Mutations in a nanobody designed against a DcrB-related protein

The target is a DcrB-related protein from Morganellaceae: MSRDDKPADETFDDYVARQKQLLQRSLKDWQLLEEKPSVLGLDGIHGYLISSRYRPNKKQQVYQIQAVYPFSDTQTLIFTMSSPNAFNDEQWAWMNTLLLSFQPRG

The starting nanobody, numbered sequentially along its chain, is: QVQLVESGGGLVQPGGSLRLSCAASGFTFSSYDMTWVRQAPGKGPEWIAVISTEGFILRTDSTKGRFTISRDNAKNTLYLQMTSLKPEDTALYYCAKLRDGNIYPGYRGPGTQVTVSS

Here is the predicted structure of the unmutated complex.
Amino acid sequence: MSRDDKPADETFDDYVARQKQLLQRSLKDWQLLEEKPSVLGLDGIHGYLISSRYRPNKKQQVYQIQAVYPFSDTQTLIFTMSSPNAFNDEQWAWMNTLLLSFQPRG
Amino acid sequence: QVQLVESGGGLVQPGGSLRLSCAASGFTFSSYDMTWVRQAPGKGPEWIAVISTEGFILRTDSTKGRFTISRDNAKNTLYLQMTSLKPEDTALYYCAKLRDGNIYPGYRGPGTQVTVSS
């Protein structure tokens, strides 16, 4: 897409970029820590894991991992894990195992 | 035998709150991840959140943060705190015990009905 083209319809990647911008504007000291590809369930739906941190006040930090996947043309699945501390390898492994085995009609 | 018994459902007006409970017996409750699932008439099941044995929570955004999963391992009880209820939250809500490494609800309770209507 060149700068001379009309804006394209919002793709999933554009949706994710817009959501990160909204988080950065609305959450105090929001910082992206890591973003990586992820696959949901046995059907292999491709999305992203977005690891971030923000400070709701001077005494607290919130670490989040948000797993985001396209579900339909108009719907997105978002899964969230939150902690006052950075996530360790066990928490990452637990979340990844659950997401890989996810079945929407369960 | 695994037994899960949900309670706390009922008829509530839009904007209301309910706290659902799931009493567990027949297994070591503290050793298993637990989940809440709902099913509205004519729709497929929709899982809401999973809570690990240590209290880690993975939730969907379908309820937009209005529902909170929690557990009390000393009481063998799982909870779902529901707030700002809407008519689209009308469904049968049930809890389930997860198998290790799998979000397949192999053992579930009979459910408790939540009806949100004026």

All structures and outcomes here are computed predictions, and no binding has been measured.

The first variant carries Glu54Leu in the binder's CDR2 loop and is predicted to be helpful. Glu54 places a negative charge near another on target Glu90, whereas the neutral leucine only grazes that residue. The gain probably comes from relieving repulsion, although binder Tyr104 also picks up a contact with target Gln103. This variant becomes the running best.

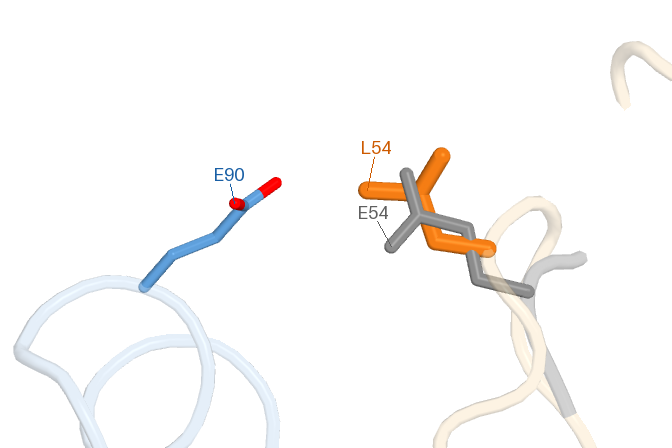
Glu54Leu beside target Glu90, with the old side chain in gray, the new one in orange and target residues in blue. Dashes in these pictures mark polar contacts in a single prediction; some don't hold up in repeat predictions, and the text doesn't count them.

Ile51Met, also in CDR2, is predicted to be very harmful. Neither side chain does more than brush target Trp94, so direct contacts do not explain the result. The effect may be indirect: packing shifts elsewhere, and backbone hydrogen bonds are lost from binder Asp61 to target Ile78 and from binder Ile103 to target Ser101. Ile51 stays.

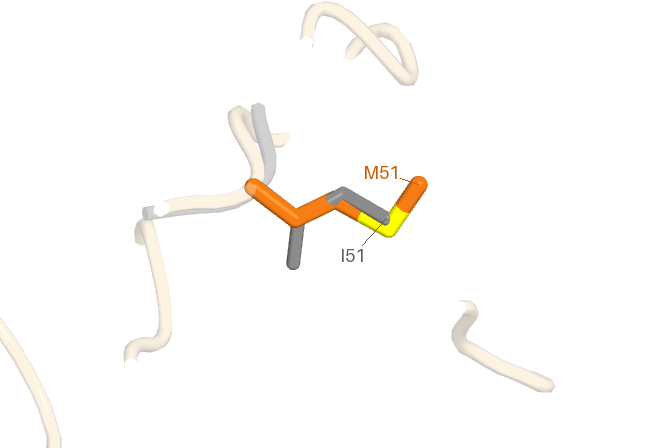
Ile51Met, with no target residue near enough to be drawn.

For Phe56Val in CDR2, the predicted effect is severely harmful. Phe56 lies against target Met81, Glu90, Gln91 and Trp94, but with valine the binder cannot be placed reliably. A short, branched side chain presumably cannot cover the surface that the ring spans, and the mutation is dropped.

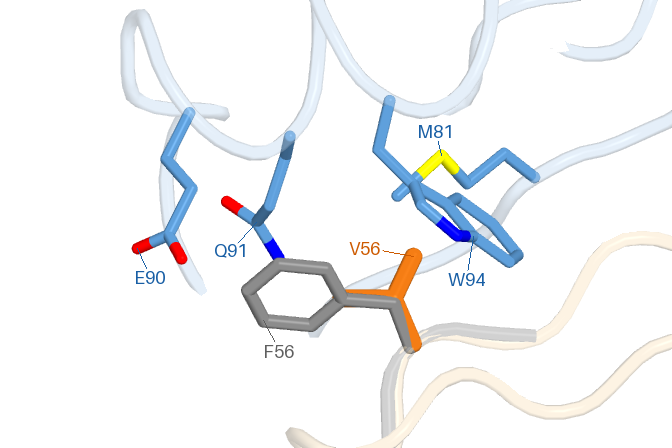
Phe56Val, overlaid on the earlier pose, with target Met81, Glu90, Gln91 and Trp94.

Phe56Tyr, at the same position, is predicted to be harmful. Tyrosine keeps the ring's packing partners and adds a hydrogen bond to target Glu90, while the backbone bond from binder Ile103 to target Ser101 disappears. Accommodating the polar hydroxyl may cost more than its new bond returns. The running best is unchanged.

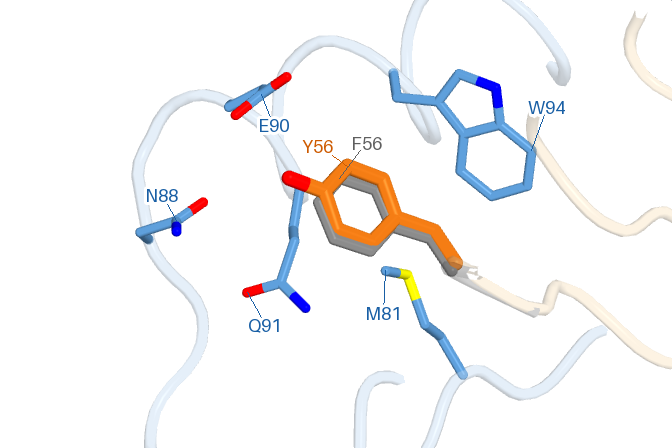
Phe56Tyr among target Met81, Asn88, Glu90, Gln91 and Trp94.

The CDR2 mutation Ser52Met is predicted to be strongly harmful. The small serine fits against target Trp94, and the methionine variant has no dependable pose. There is probably too little room for a long side chain here, so Ser52 is retained.

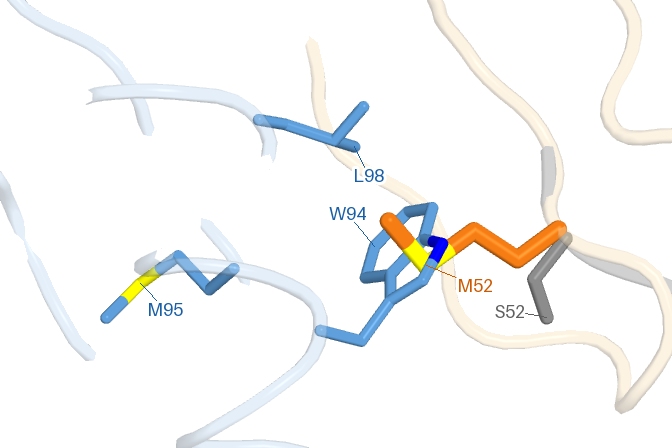
Ser52Met, overlaid on the earlier pose, with target Trp94, Met95 and Leu98.

In CDR3, Gly101Ser is predicted to be harmless but brings no gain. The glycine lightly touches target Thr97 and Ser101, and its replacement adds only a similarly faint contact with target Leu98. Binder Glu46 loses its contact with target Met1 at no evident cost. The position seems to tolerate a small side chain, but the running best keeps glycine.

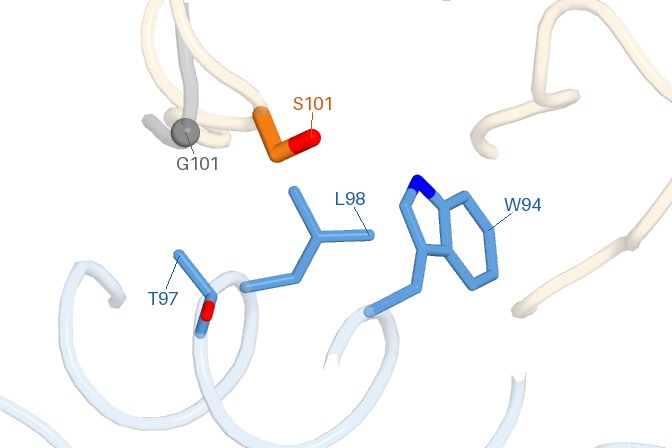
Gly101Ser near target Trp94, Thr97 and Leu98.

Asp33Asn, in CDR1, is predicted to be very harmful. Asp33 forms a hydrogen bond with target Trp94, and with asparagine no convincing complex emerges. The two side chains are nearly the same size, which suggests that the charged carboxylate matters, perhaps as a better acceptor for the indole NH of tryptophan. Asp33 stays.

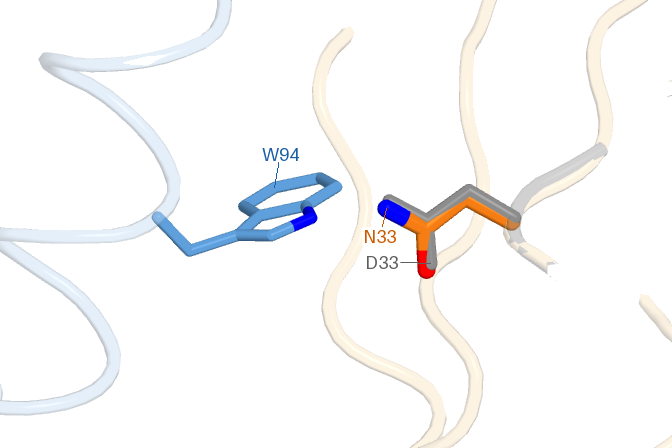
Asp33Asn, overlaid on the earlier pose, with target Trp94.

The next variant, Val50Met in CDR2, is predicted to be highly harmful. Val50 rests against Trp94 and Leu98 on a target helix, while methionine leaves the binder's placement uncertain. Both are hydrophobic, so the likely problem is fitting a longer side chain into a tight space. The variant is set aside.

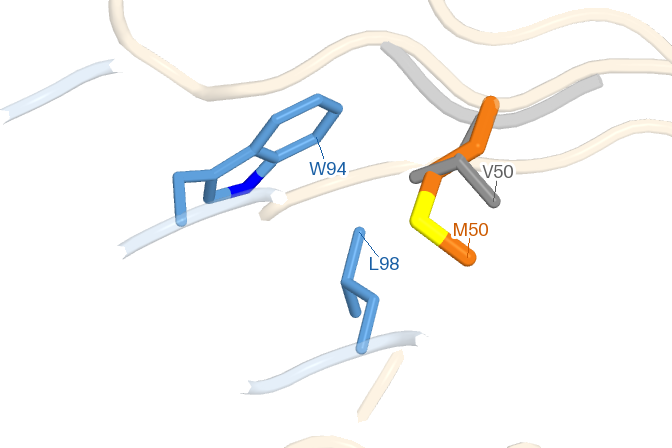
Val50Met, overlaid on the earlier pose, with target Trp94 and Leu98.

Arg59Asn, in CDR2, is predicted to be harmful. The main-chain hydrogen bond to Thr80, on a target strand, survives, but arginine's packing against that threonine is lost. The long side chain therefore appears to contribute something beyond the backbone pairing, and Arg59 is kept.

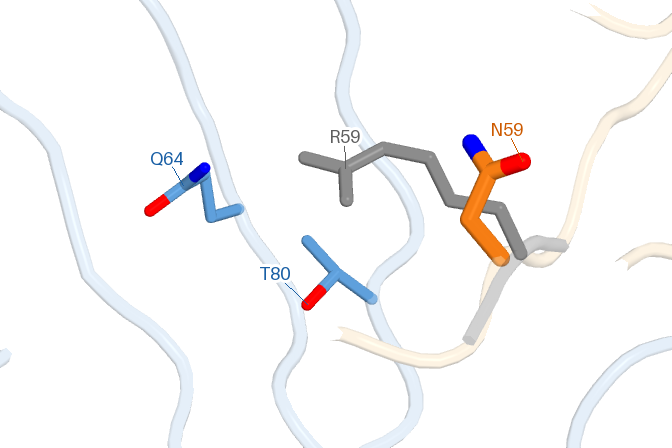
Arg59Asn with target Gln64 and Thr80.

Back at binder position 56, Phe56Trp is predicted to be very helpful. Tryptophan meets the same target residues as phenylalanine: Met81, Glu90, Gln91 and Trp94. With no new partner to explain the gain, a reasonable inference is that the broader ring covers this patch more fully. Although binder Val50 loses its packing against target Leu98, this variant becomes the running best, carrying Leu54 and Trp56.

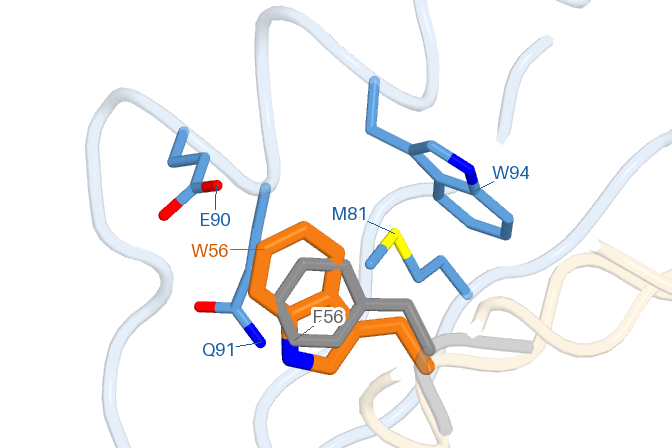
Phe56Trp among target Met81, Glu90, Gln91 and Trp94.

On this background, the CDR2 mutation Val50Tyr is predicted to be severely harmful. Valine still sits against target Trp94, whereas tyrosine yields no trustworthy arrangement of the two proteins. As with methionine, crowding is the probable cause, and Val50 remains.

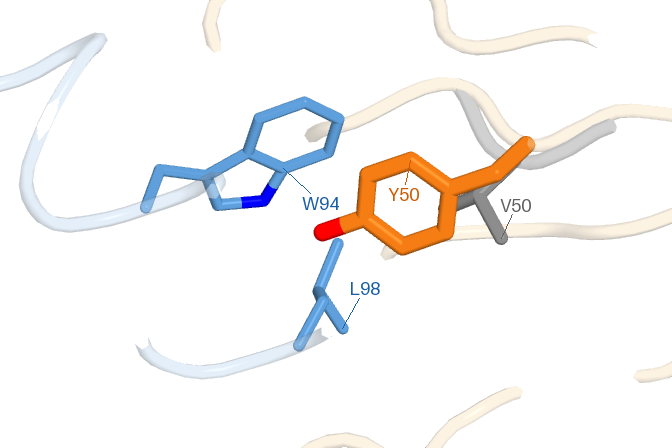
Val50Tyr, overlaid on the earlier pose, with target Trp94 and Leu98.

Trp56Asn is predicted to be harmless, faring about as well as the running best. However, the binder adopts a different pose, in which Asn56 leaves tryptophan's patch and merely skims target Gln75. The result thus gives no evidence that asparagine can do the ring's job in the original interface. Trp56 is carried forward.

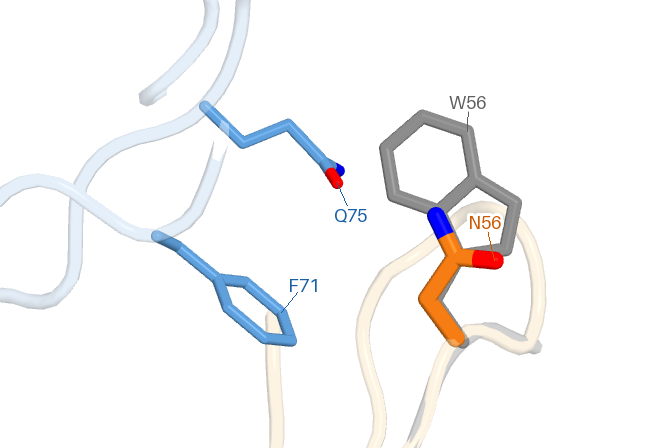
Trp56Asn near target Phe71 and Gln75, with the earlier binder overlaid on the new pose.

For Tyr104Asn in CDR3, the predicted effect is helpful. Tyrosine lies against target Phe102 and Gln103 and hydrogen bonds to the backbone of the latter. Asparagine gives up Phe102, keeps both interactions with Gln103 and adds a hydrogen bond to the backbone of target Ser101. A compact amide plausibly suits this stretch of accessible backbone better than a ring. Elsewhere, binder Leu58 and Ile103 gain packing against target Thr80 and Leu98, respectively, while binder Thr60 loses its contact with target Phe79. Asn104 joins the running best.

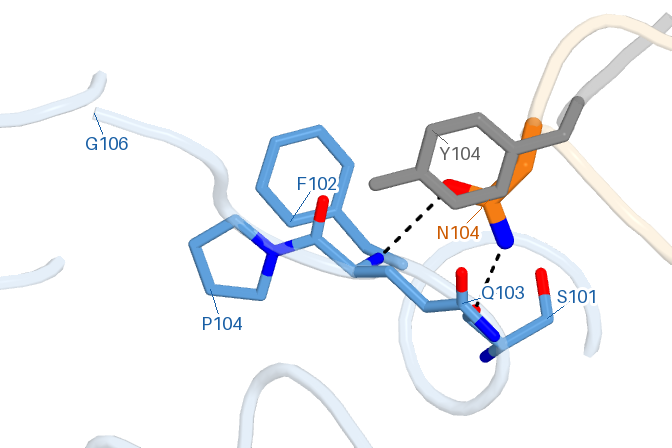
Tyr104Asn with target Ser101, Phe102, Gln103, Pro104 and Gly106.

Trp56Gln, in CDR2, is predicted to be harmful. Tryptophan now contacts target Glu90, Gln91 and Trp94. Glutamine trades Glu90 for Met81 and hydrogen bonds to Gln91, and binder Thr60 returns to target Phe79. In this pose, a flexible polar side chain seems a poor substitute for a broad ring, even with an added hydrogen bond. Trp56 stays.

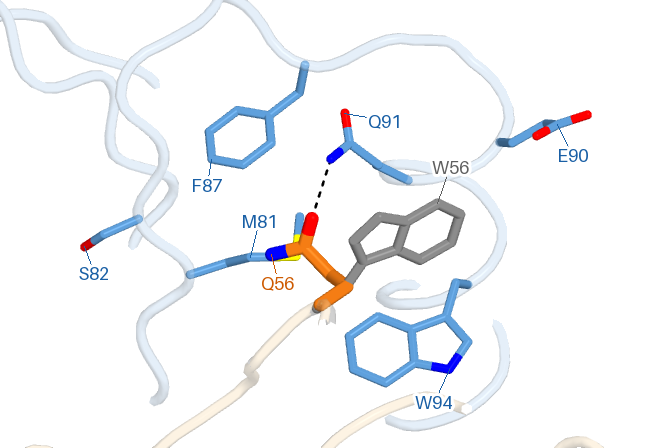
Trp56Gln among target residues including Met81, Glu90, Gln91 and Trp94.

The CDR3 mutation Asn102Asp is predicted to be harmless, leaving the design about where it was. Both side chains make only glancing contact with target Leu98 and Ser101, so a negative charge at the same size apparently matters little. The running best retains Asn102.

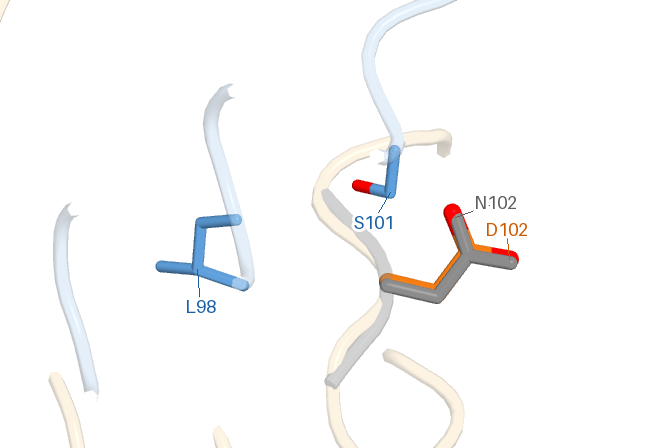
Asn102Asp near target Leu98 and Ser101.

Asn102Trp, at the same site, is predicted to be very harmful. Asparagine only skirts target Leu98 and Ser101, yet with tryptophan the binder has no reliable placement. Since aspartate is tolerated, bulk is the likelier difficulty, whether it crowds the target or distorts CDR3. The mutation is not kept.

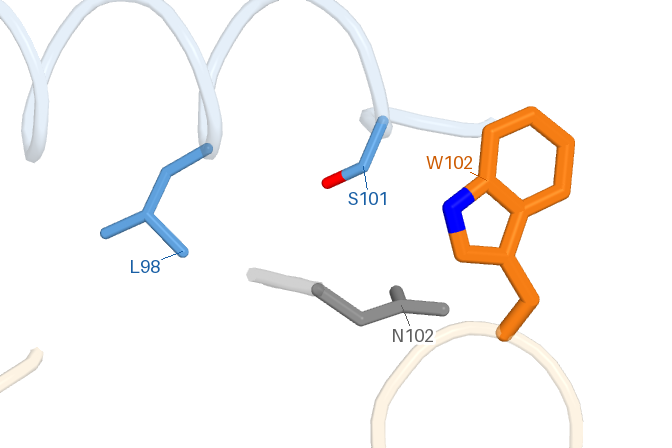
Asn102Trp, overlaid on the earlier pose, with target Leu98 and Ser101.

The best design overall combines Glu54Leu, Phe56Trp and Tyr104Asn. It is predicted to be far better than the start, and its interface is modelled with confidence.

Its sequence is: QVQLVESGGGLVQPGGSLRLSCAASGFTFSSYDMTWVRQAPGKGPEWIAVISTLGWILRTDSTKGRFTISRDNAKNTLYLQMTSLKPEDTALYYCAKLRDGNINPGYRGPGTQVTVSS

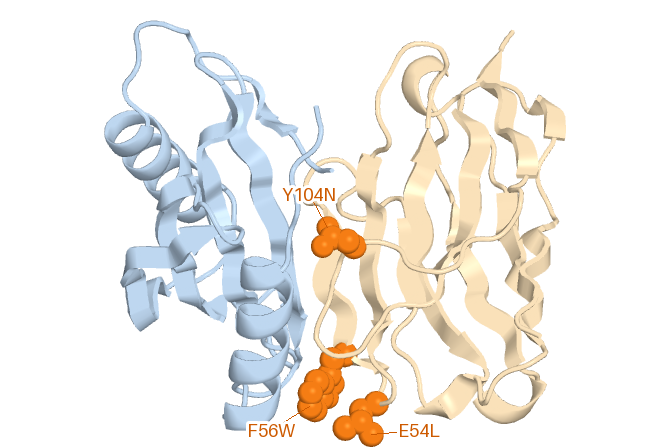
The final complex, with the target in pale blue, the binder in pale orange and the side chains of Leu54, Trp56 and Asn104 as orange spheres.

The predictions favor a binder that fits closely around target Trp94, with Asp33 supplying a hydrogen bond, compact Val50 and Ser52 packed alongside, and a broad tryptophan ring at position 56. Hydrophobic binder Leu58 bridges that helix and the neighboring target strand, where binder Arg59 and Asp61 pair their backbones with target Thr80 and Ile78 and also pack against them. Near target Glu90, neutral leucine is favored over an acid at binder position 54. In CDR3, Ile103 provides hydrophobic packing, and a small amide at 104 hydrogen bonds to the target's backbone.

The predictions argue against bulkier side chains at binder positions 50, 52 and 102, methionine in place of Ile51, and asparagine in place of Asp33 or Arg59. At position 56, they favor the coverage of tryptophan over the extra hydrogen bond offered by tyrosine or glutamine.